# Mutating a nanobody against a VCBS repeat-containing protein

The target is a VCBS repeat-containing protein from an Ignavibacteria bacterium, and the sequence used may be just one domain of it. The site combines strands, loops and a neighbouring helix. The binder is a nanobody of 114 residues.

Target sequence: MKTLLLLFVALLGGYAFAQDSTFAVEDFNIKIQDAKLLAGDLDNKTVFERQFQDPYAYTLDIDGDGASELLINDDTQTDGQDYYTLYVYNTVGSFYLIDSIYSGLKEPYSFFSDEINNVVLVTGSPDFDSLNVAGQDDVFSPLVCWSFVDSSLNIVNDQLYNVFLQENEANMDYMDSFFKGKGKNCESSRLLKAVIASAYANYIYADEYALADKLLEEYYLCGDLKQFKEQISKLL

Starting nanobody: QVQLVESGGGLVQAEGSLRLSCLVSGDIFSLGNMGWYRQAPGKQREFVARIVVSDTTHYADSVRGRFTISKDNSKKTLYLQMGSLQPEDTAVYYCRLNAFIDYWGQGTQVTVSS

This is the structural model for those sequences.
């Protein structure tokens, strides 16, 4: 199981925190100290500040213009559960928040997509979070993919294909392993509602509707399958 | 099927150096963020270093200036170059890839003798 870390630190909800950092990006000097973001101009006059809970920052050229934006992933805890929000800041001329995207239980990540020839930012779908079993180590969410288009972050799920199939390979491997350990029946499949719903949604995003229906029928073995499909459809 | 396999750990004298490697099987190396974590006996696992898709790197304060994270996409391998090692660096070091789910390696032991 890839979540042994979470089991391992039951009292802490966590990971080693991202530490204080100081660096420059484009027109600004960035300092993160005690979870507070301070952006200073090149004379080190503070022009922006914001308190976070457990942030880490990185730079990424999300619009391909040769200048990096500042991205912050903030980990907020409620009742021992980690929740993530991705913040994207402009760094040329003036410092301001371009967007914030609540990711829920899914830690955001990024990759370069050959399909759209651009950077893709990936978040979870928080409306699916309630399908996860409380206290379960692994959390699942379908992907929401973002790209910088027309001076804003836009959802680009309808322009991508491969990432949804790659995630579903991992989702199906997880479910198959779970069933080998627990047996494959209604009771065990009910514990997998989040990963089943995530895989279903990812196939829908990939325009693989027949695969989505086949996956649901093969992995959700309870008599309320029709109601479960309706529930997933409302969350899409 | 994705596996992360660490290597390069061992016993080293204080002020010595080691290079850890993490080989990623499967086609996900170019996706997500990668990093190193460590766990000393009786302590919680702690962050050591991270590299994101833009090659931006982050380091824990305890290792900044001594450790360098890097990757080789063609070899699907993540590296941690560890220099100026101290007994406090003694731990099991784990490779992590955060993409669809968290992938973790089995860990490699680093022991720094005084």
């Amino acid at each position: 199981m890839k979540t042994l870390l979470l089991l391992f630190v039951a009292l802490l909800g966590g990971y080693a925190f991202a530490q204080d950092s100081t660096f420059a990006v484009e027109d600004f000097n960035i300092k993160i100290q005690d979870a507070k973001l301070l952006a200073g101009d090149l004379d080190n006059k503070t022009v922006f500040e914001r308190q976070f809970q457990d942030p880490y920052a990185y730079t990424l050229d999300i619009d391909g213009d040769g200048a990096s934006e500042l991205l912050i992933n903030d980990d907020t805890q409620t009742d021992g559960q980690d929740y993530y929000t991705l913040y994207v800041y402009n760094t040329v001329g003036s410092f301001y928040l371009i967007d914030s995207i609540y990711s829920g239980l899914k830690e955001p990540y990024s990759f370069f997509s050959d399909e759209i020839n651009n950077v893709v930012l990936v978040t979870g779908s928080p409306d699916f979070d309630s399908l996860n079993v409380a206290g379960q180590d692994d959390v699942f969410s379908p992907l929401v993919c973002w790209s910088f288009v027309d001076s804003s972050l836009n959802i680009v799920n309808d322009q991508l294909y491969n990432v949804f199939l790659q995630e579903n390979e991992a989702n199906m491997d997880y479910m198959d392993s779970f069933f080998k350990g627990k047996g494959k029946n209604c009771e065990s499949s009910r514990l997998l509602k989040a990963v089943i719903a995530s895989a279903y949604a990812n196939y829908i995003y990939a325009d693989e509707y027949a695969l989505a229906d086949k996956l649901l029928e093969e992995y959700y073995l309870c008599g309320d399958l029709k109601q479960f499909k309706e529930q997933i459809s409302k969350l899409l | 099927q994705v596996q992360l396999v660490e290597s390069g750990g061992g016993l080293v004298q204080a002020e010595g150096s080691l290079r850890l490697s993490c080989l990623v099987s499967g086609d996900i190396f170019s996706l997500g963020n990668m990093g190193w974590y460590r766990q000393a006996p009786g302590k919680q696992r702690e962050f050591v270093a991270r590299i994101v898709v833009s090659d931006t790197t982050h380091y824990a304060d305890s290792v900044r200036g001594r450790f360098t994270i890097s990757k080789d996409n063609s070899k699907k391998t993540l590296y941690l170059q560890m220099g100026s090692l101290q007994p406090e660096d003694t731990a099991v070091y784990y490779c992590r890839l955060n993409a669809f789910i968290d992938y973790w390696g089995q860990g490699t032991q680093v022991t720094v003798s005084s």

Numbering runs sequentially along each chain, not by an antibody scheme. At the outset, the nanobody's CDR2 lies along the target strand from Tyr56 to Leu60, and CDR1 meets target Ser110 and Phe111. CDR3 reaches target Lys106 and Glu107 and the helix carrying Val163, Gln166 and Glu167.

Every structure and ranking here comes from computation, not from an assay. Each mutant is built on the best design so far, called the baseline, and compared with it. All mutations are in the nanobody.

## R50Y

R50Y ranks far lower than the starting design, which remains the baseline. Arg50 in CDR2 rests against target Tyr56, and with tyrosine there the mutant cannot be placed reliably on the target. An aromatic ring is apparently no simple substitute for arginine's long, charged side chain.

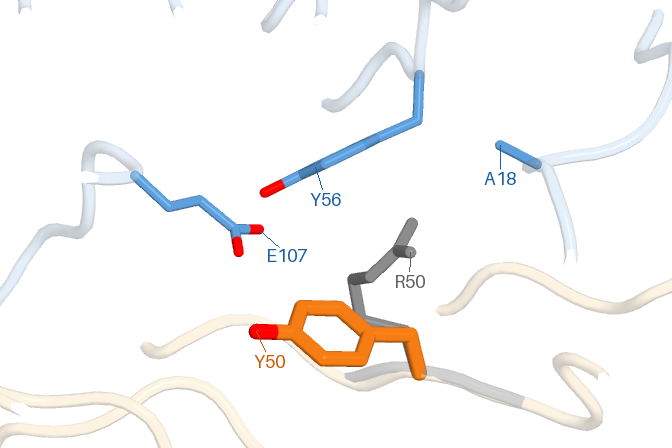
R50Y laid onto the baseline's pose near target Ala18, Tyr56 and Glu107, with the old side chain gray, the new one orange and target residues blue. Here and below, any dashes link polar atoms that lie close in one sampled model; the description keeps to bonds found in a majority of the models.

## L31M

The CDR1 mutation L31M ranks far higher and becomes the baseline. Leucine and methionine both lie against target Phe111, so the contacts alone do not explain the gain. Methionine is unbranched and flexible, and its sulfur interacts well with aromatic rings, so it may fit this surface more closely.

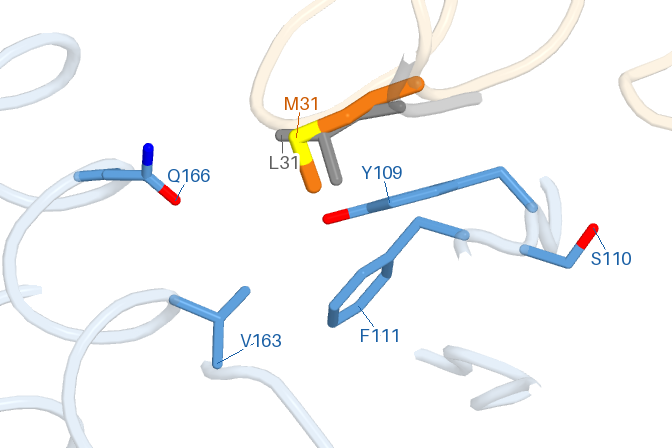
L31M beside target Tyr109, Ser110, Phe111, Val163 and Gln166.

## D102Q

With D102Q, in CDR3, the design ranks far lower, so Asp102 stays. Neither side chain touches the target consistently, leaving the loss unexplained by contacts. Aspartate might help to hold the loop in shape.

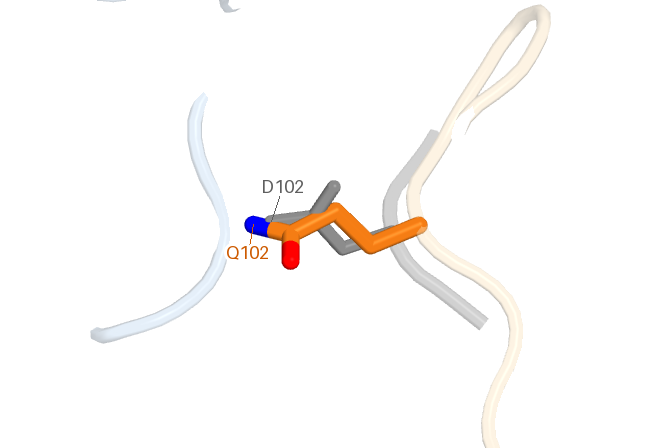
D102Q, with no target residue close enough to be drawn.

## V53Y

V53Y ranks higher and joins Met31 in the baseline. Val53 in CDR2 touches target Leu60 and Ser110, and tyrosine keeps both while extending to Phe111. Covering more of this largely hydrophobic patch seems to outweigh the loss of a backbone hydrogen bond between nanobody Ala99 and target Lys106.

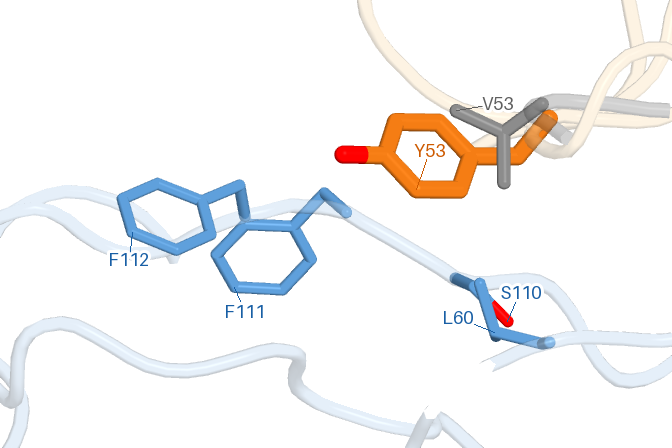
V53Y among target Leu60, Ser110, Phe111 and Phe112.

## Y59F

Y59F leaves the ranking about level and is not carried forward. Tyr59 in CDR2 hydrogen-bonds through its backbone to target Gln19, whereas phenylalanine only grazes that residue. Neither this bond nor the tyrosine hydroxyl appears to contribute much.

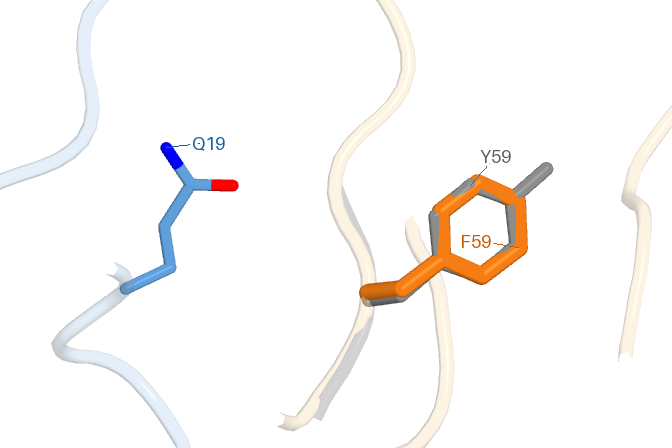
Y59F next to target Gln19.

## M31W

Tryptophan at position 31, M31W, ranks far lower, and methionine is retained. The larger ring still meets target Phe111 and also reaches Val163 and Gln166. Elsewhere, nanobody Val52 gains contact with target Tyr56, while nanobody Ala99 recovers its bond to target Lys106 but leaves Tyr109.

Extra contacts need not mean a better fit. A rigid indole may crowd a space between strand and helix that methionine can adapt to.

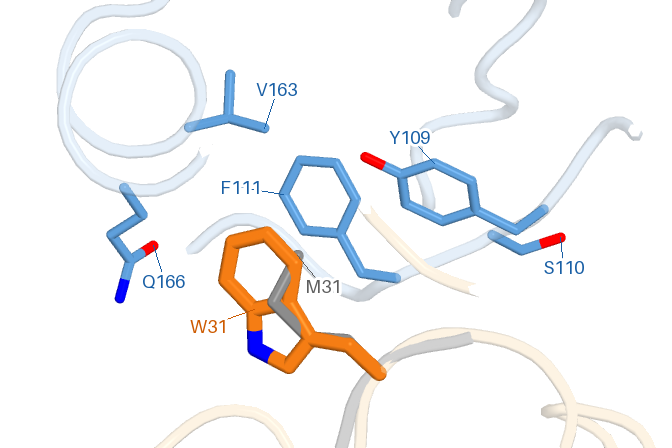
M31W with target Tyr109, Ser110, Phe111, Val163 and Gln166.

## N98E

N98E ranks far lower and is dropped. Asn98 in CDR3 sits against target Glu107, and the glutamate mutant has no dependable predicted position. Repulsion is a likely cause, since the mutation puts one negative charge beside another.

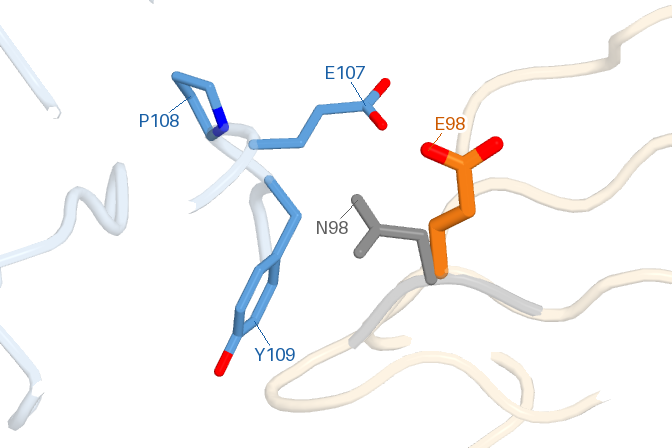
N98E laid onto the baseline's pose near target Glu107, Pro108 and Tyr109.

## N33V/R50I/N98R

The combination N33V/R50I/N98R ranks far lower, leaving the baseline unchanged. Its binding geometry is unresolved. Valine cannot make the side-chain hydrogen bond that Asn33 in CDR1 offers to the backbone of target Pro108, and isoleucine replaces the arginine that lies on target Tyr56. Arg98 might seem a natural partner for target Glu107, but its own effect cannot be separated from the others.

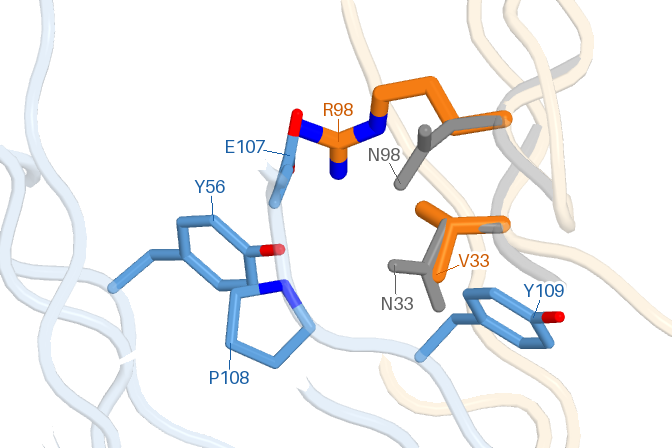
N98R and N33V laid onto the baseline's pose near target Tyr56, Glu107, Pro108 and Tyr109.

## Y53F/H58N/I101Y

Y53F/H58N/I101Y ranks higher, and all three mutations enter the baseline alongside Met31.

Phe53 keeps the tyrosine's contacts with target Leu60, Ser110 and Phe111 and adds Phe112, consistent with a patch that suits a nonpolar ring. Asn58 in CDR2 gives up histidine's contacts with target Gln19 and Tyr56 but preserves the hydrogen bond to the Ala57 backbone.

In CDR3, Ile101 touches only target Phe140. Tyrosine also reaches Ala170, Asn171 and Tyr174 on the helix and hydrogen-bonds to Asn171. Meanwhile, nanobody Thr56 gains a hydrogen bond to target Thr59, and nanobody Phe100 meets target Leu143. The wider helix contact is a plausible benefit, but no single mutation can be credited.

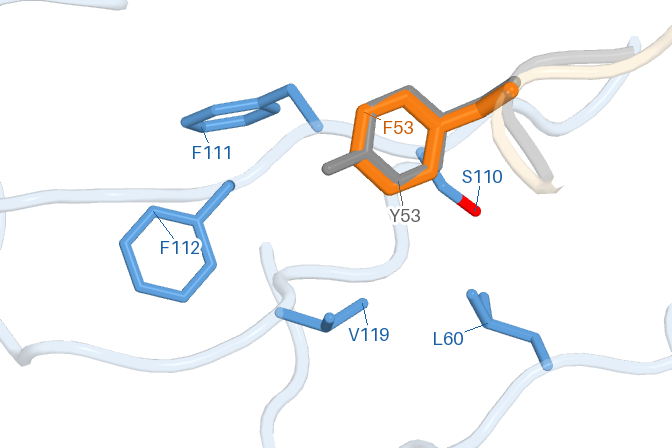
Y53F surrounded by target Leu60, Ser110, Phe111, Phe112 and Val119.

## G32Y/F53V/Y101R

G32Y/F53V/Y101R ranks far lower and is set aside. No trustworthy complex emerges, so only the baseline offers clues. Gly32 in CDR1 forms a backbone-to-backbone hydrogen bond with target Ser110, where a bulky side chain might not fit. Valine shortens position 53 again, and arginine replaces the ring beside target Phe140 and the helix. Any of these could contribute.

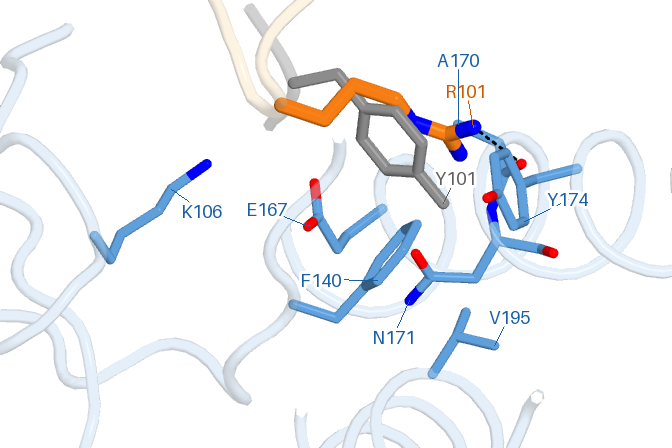
Y101R near target Phe140, Glu167, Ala170, Asn171 and Tyr174.

## Y101H

Y101H ranks about the same, so the baseline keeps tyrosine. Histidine retains target Phe140, Ala170 and the hydrogen bond to Asn171, but falls short of Tyr174. Its CDR3 neighbours may compensate: Asn98 bonds to the backbone of target Glu107, Ala99 bonds to target Lys106, and Phe100 touches target Ala170. The tie suggests that either polar ring serves here.

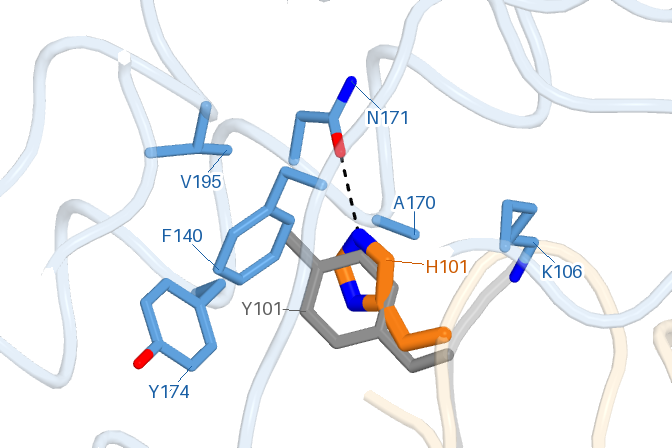
Y101H with target Phe140, Ala170, Asn171 and Tyr174.

## R50K

Although it conserves the charge, R50K ranks far lower and is not kept. In the current baseline, Arg50 hydrogen-bonds to target Gln19 as well as lying against Tyr56. The lysine mutant finds no reliable placement. Positive charge alone seems insufficient, and arginine's flat guanidinium group may be what lets it serve both partners.

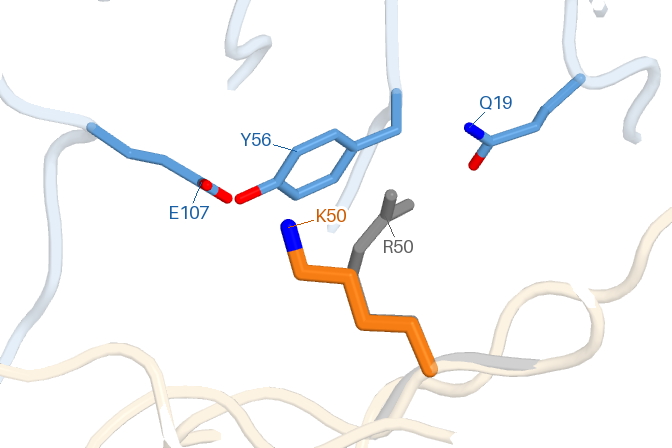
R50K laid onto the baseline's pose near target Gln19, Tyr56 and Glu107.

## R50Y/F53L/S54N

R50Y/F53L/S54N ranks lower, and the baseline holds. The nanobody shifts on the target. Tyr50 loses the bond to target Gln19 but lies along Tyr56, Ala57 and Tyr58, hydrogen-bonding to the backbone of Ala57 and Thr59. Leu53 keeps target Leu60 and Phe111 and trades Ser110 and Phe112 for Val119. Ser54 in CDR2 touches target Leu60 and bonds to the Thr59 backbone, while its asparagine replacement has no lasting contact.

Nanobody Asn33 exchanges its bonds to target Tyr56 and Pro108 for one to Ser110, and nanobody Thr56 leaves target Tyr58. The new contacts, including framework Tyr37 against target Phe17, apparently do not repay these losses.

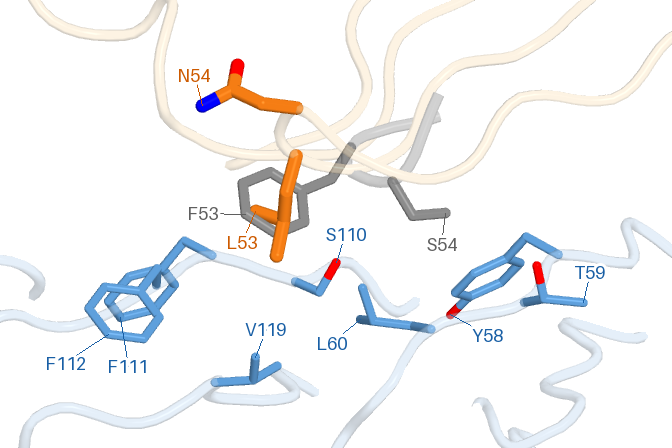
F53L and S54N with target Thr59, Leu60, Phe111, Phe112 and Val119.

## R50I/S54K/D102Y

The R50I/S54K/D102Y mutant ranks far lower and is discarded. Again the nanobody moves. Ile50 touches target Tyr56 and Tyr58 but cannot bond to Gln19, and Lys54 leaves target Thr59 and Leu60 for Phe112. Unlike Asp102, Tyr102 engages the target, lying against Glu107 and hydrogen-bonding to its side chain and backbone.

As in the previous mutant, nanobody Asn33 loses target Tyr56 and Pro108, and nanobody Thr56 loses target Tyr58. This recurring pattern suggests that the original alignment matters more than the contacts gained by shifting.

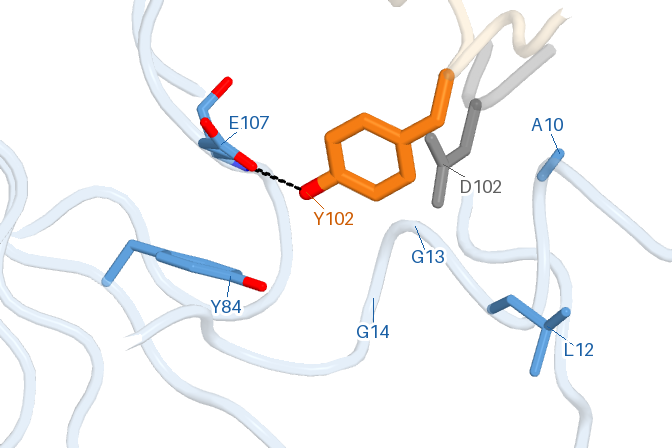
D102Y near target Leu12, Gly13, Gly14, Tyr84 and Glu107.

## M31W/N33Y/D102I

M31W/N33Y/D102I ranks far lower, so none of it carries forward. The predicted arrangement is too uncertain to read. Tryptophan again displaces the methionine on target Phe111, and Asp102 is again replaced. Tyrosine also removes the compact Asn33 amide that bridges target Tyr56 and the Pro108 backbone, though its share of the loss is unknown.

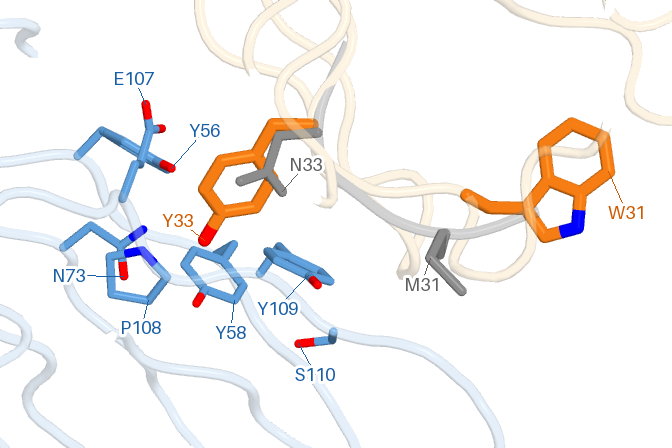
N33Y and M31W laid onto the baseline's pose near target Tyr56, Tyr58, Pro108, Tyr109 and Ser110.

## R50S/F100G/Y101L

For R50S/F100G/Y101L the ranking is far lower, and the baseline stands. This mutant has no credible docked position. Serine shortens the side chain that spans target Gln19 and Tyr56. Glycine removes the Phe100 ring from among target Tyr109, Leu143, Val163, Gln166 and Glu167, and Leu101 has no polar side chain to offer target Asn171. The combined loss of surface and hydrogen bonds probably explains the drop.

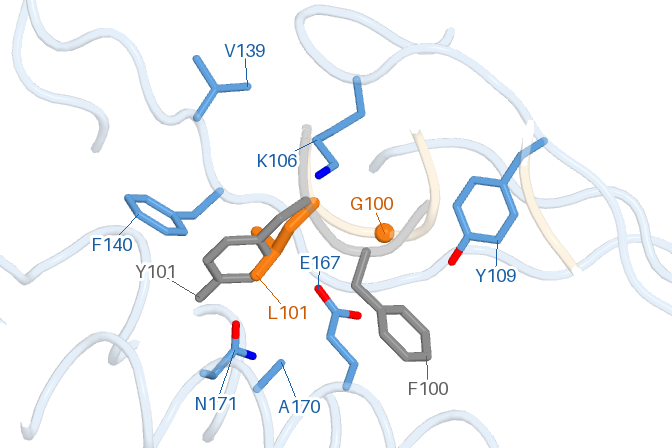
F100G and Y101L laid onto the baseline's pose near target Tyr109, Phe140, Glu167, Ala170 and Asn171.

## The final design

The best design carries L31M/V53F/H58N/I101Y. It ranks far higher than the start and has a confidently predicted interface, although real binding remains untested.

Final sequence: QVQLVESGGGLVQAEGSLRLSCLVSGDIFSMGNMGWYRQAPGKQREFVARIVFSDTTNYADSVRGRFTISKDNSKKTLYLQMGSLQPEDTAVYYCRLNAFYDYWGQGTQVTVSS

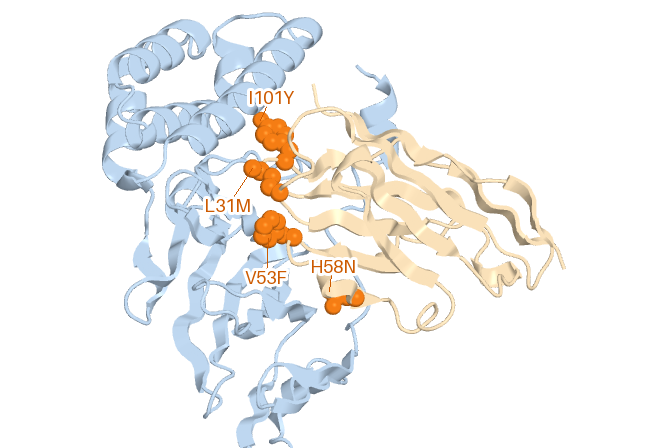
The whole final complex, with the target pale blue, the nanobody pale orange and side chains that differ from the start as orange spheres.

## What this target wants from a binder

The predictions favor hydrophobic side chains of the right shape around target Phe111: flexible methionine at nanobody position 31, and an aromatic ring at 53 that also covers target Leu60. Toward target Phe140 and the helix, the favored designs have Phe100 followed by tyrosine or histidine at 101, which can hydrogen-bond to target Asn171.

They also favor keeping the nanobody's polar contacts. Arg50 spans target Gln19 and Tyr56, Asn98 sits by target Glu107, and Arg96 forms a salt bridge with that same glutamate. Gly32 and Asn33 bond to target Ser110 and Pro108, while Ser54, Thr56 and Asn58 bond along the target's Ala57 to Thr59 backbone. The evidence is most direct for Arg50 and Asn98, since the others change only in combinations or not at all.

The predictions argue against tryptophan at 31, glutamate at 98, and replacing Arg50, even with lysine. Asp102 is also best left alone despite its lack of steady target contact. Throughout, added contacts are favored only when they fit the existing arrangement.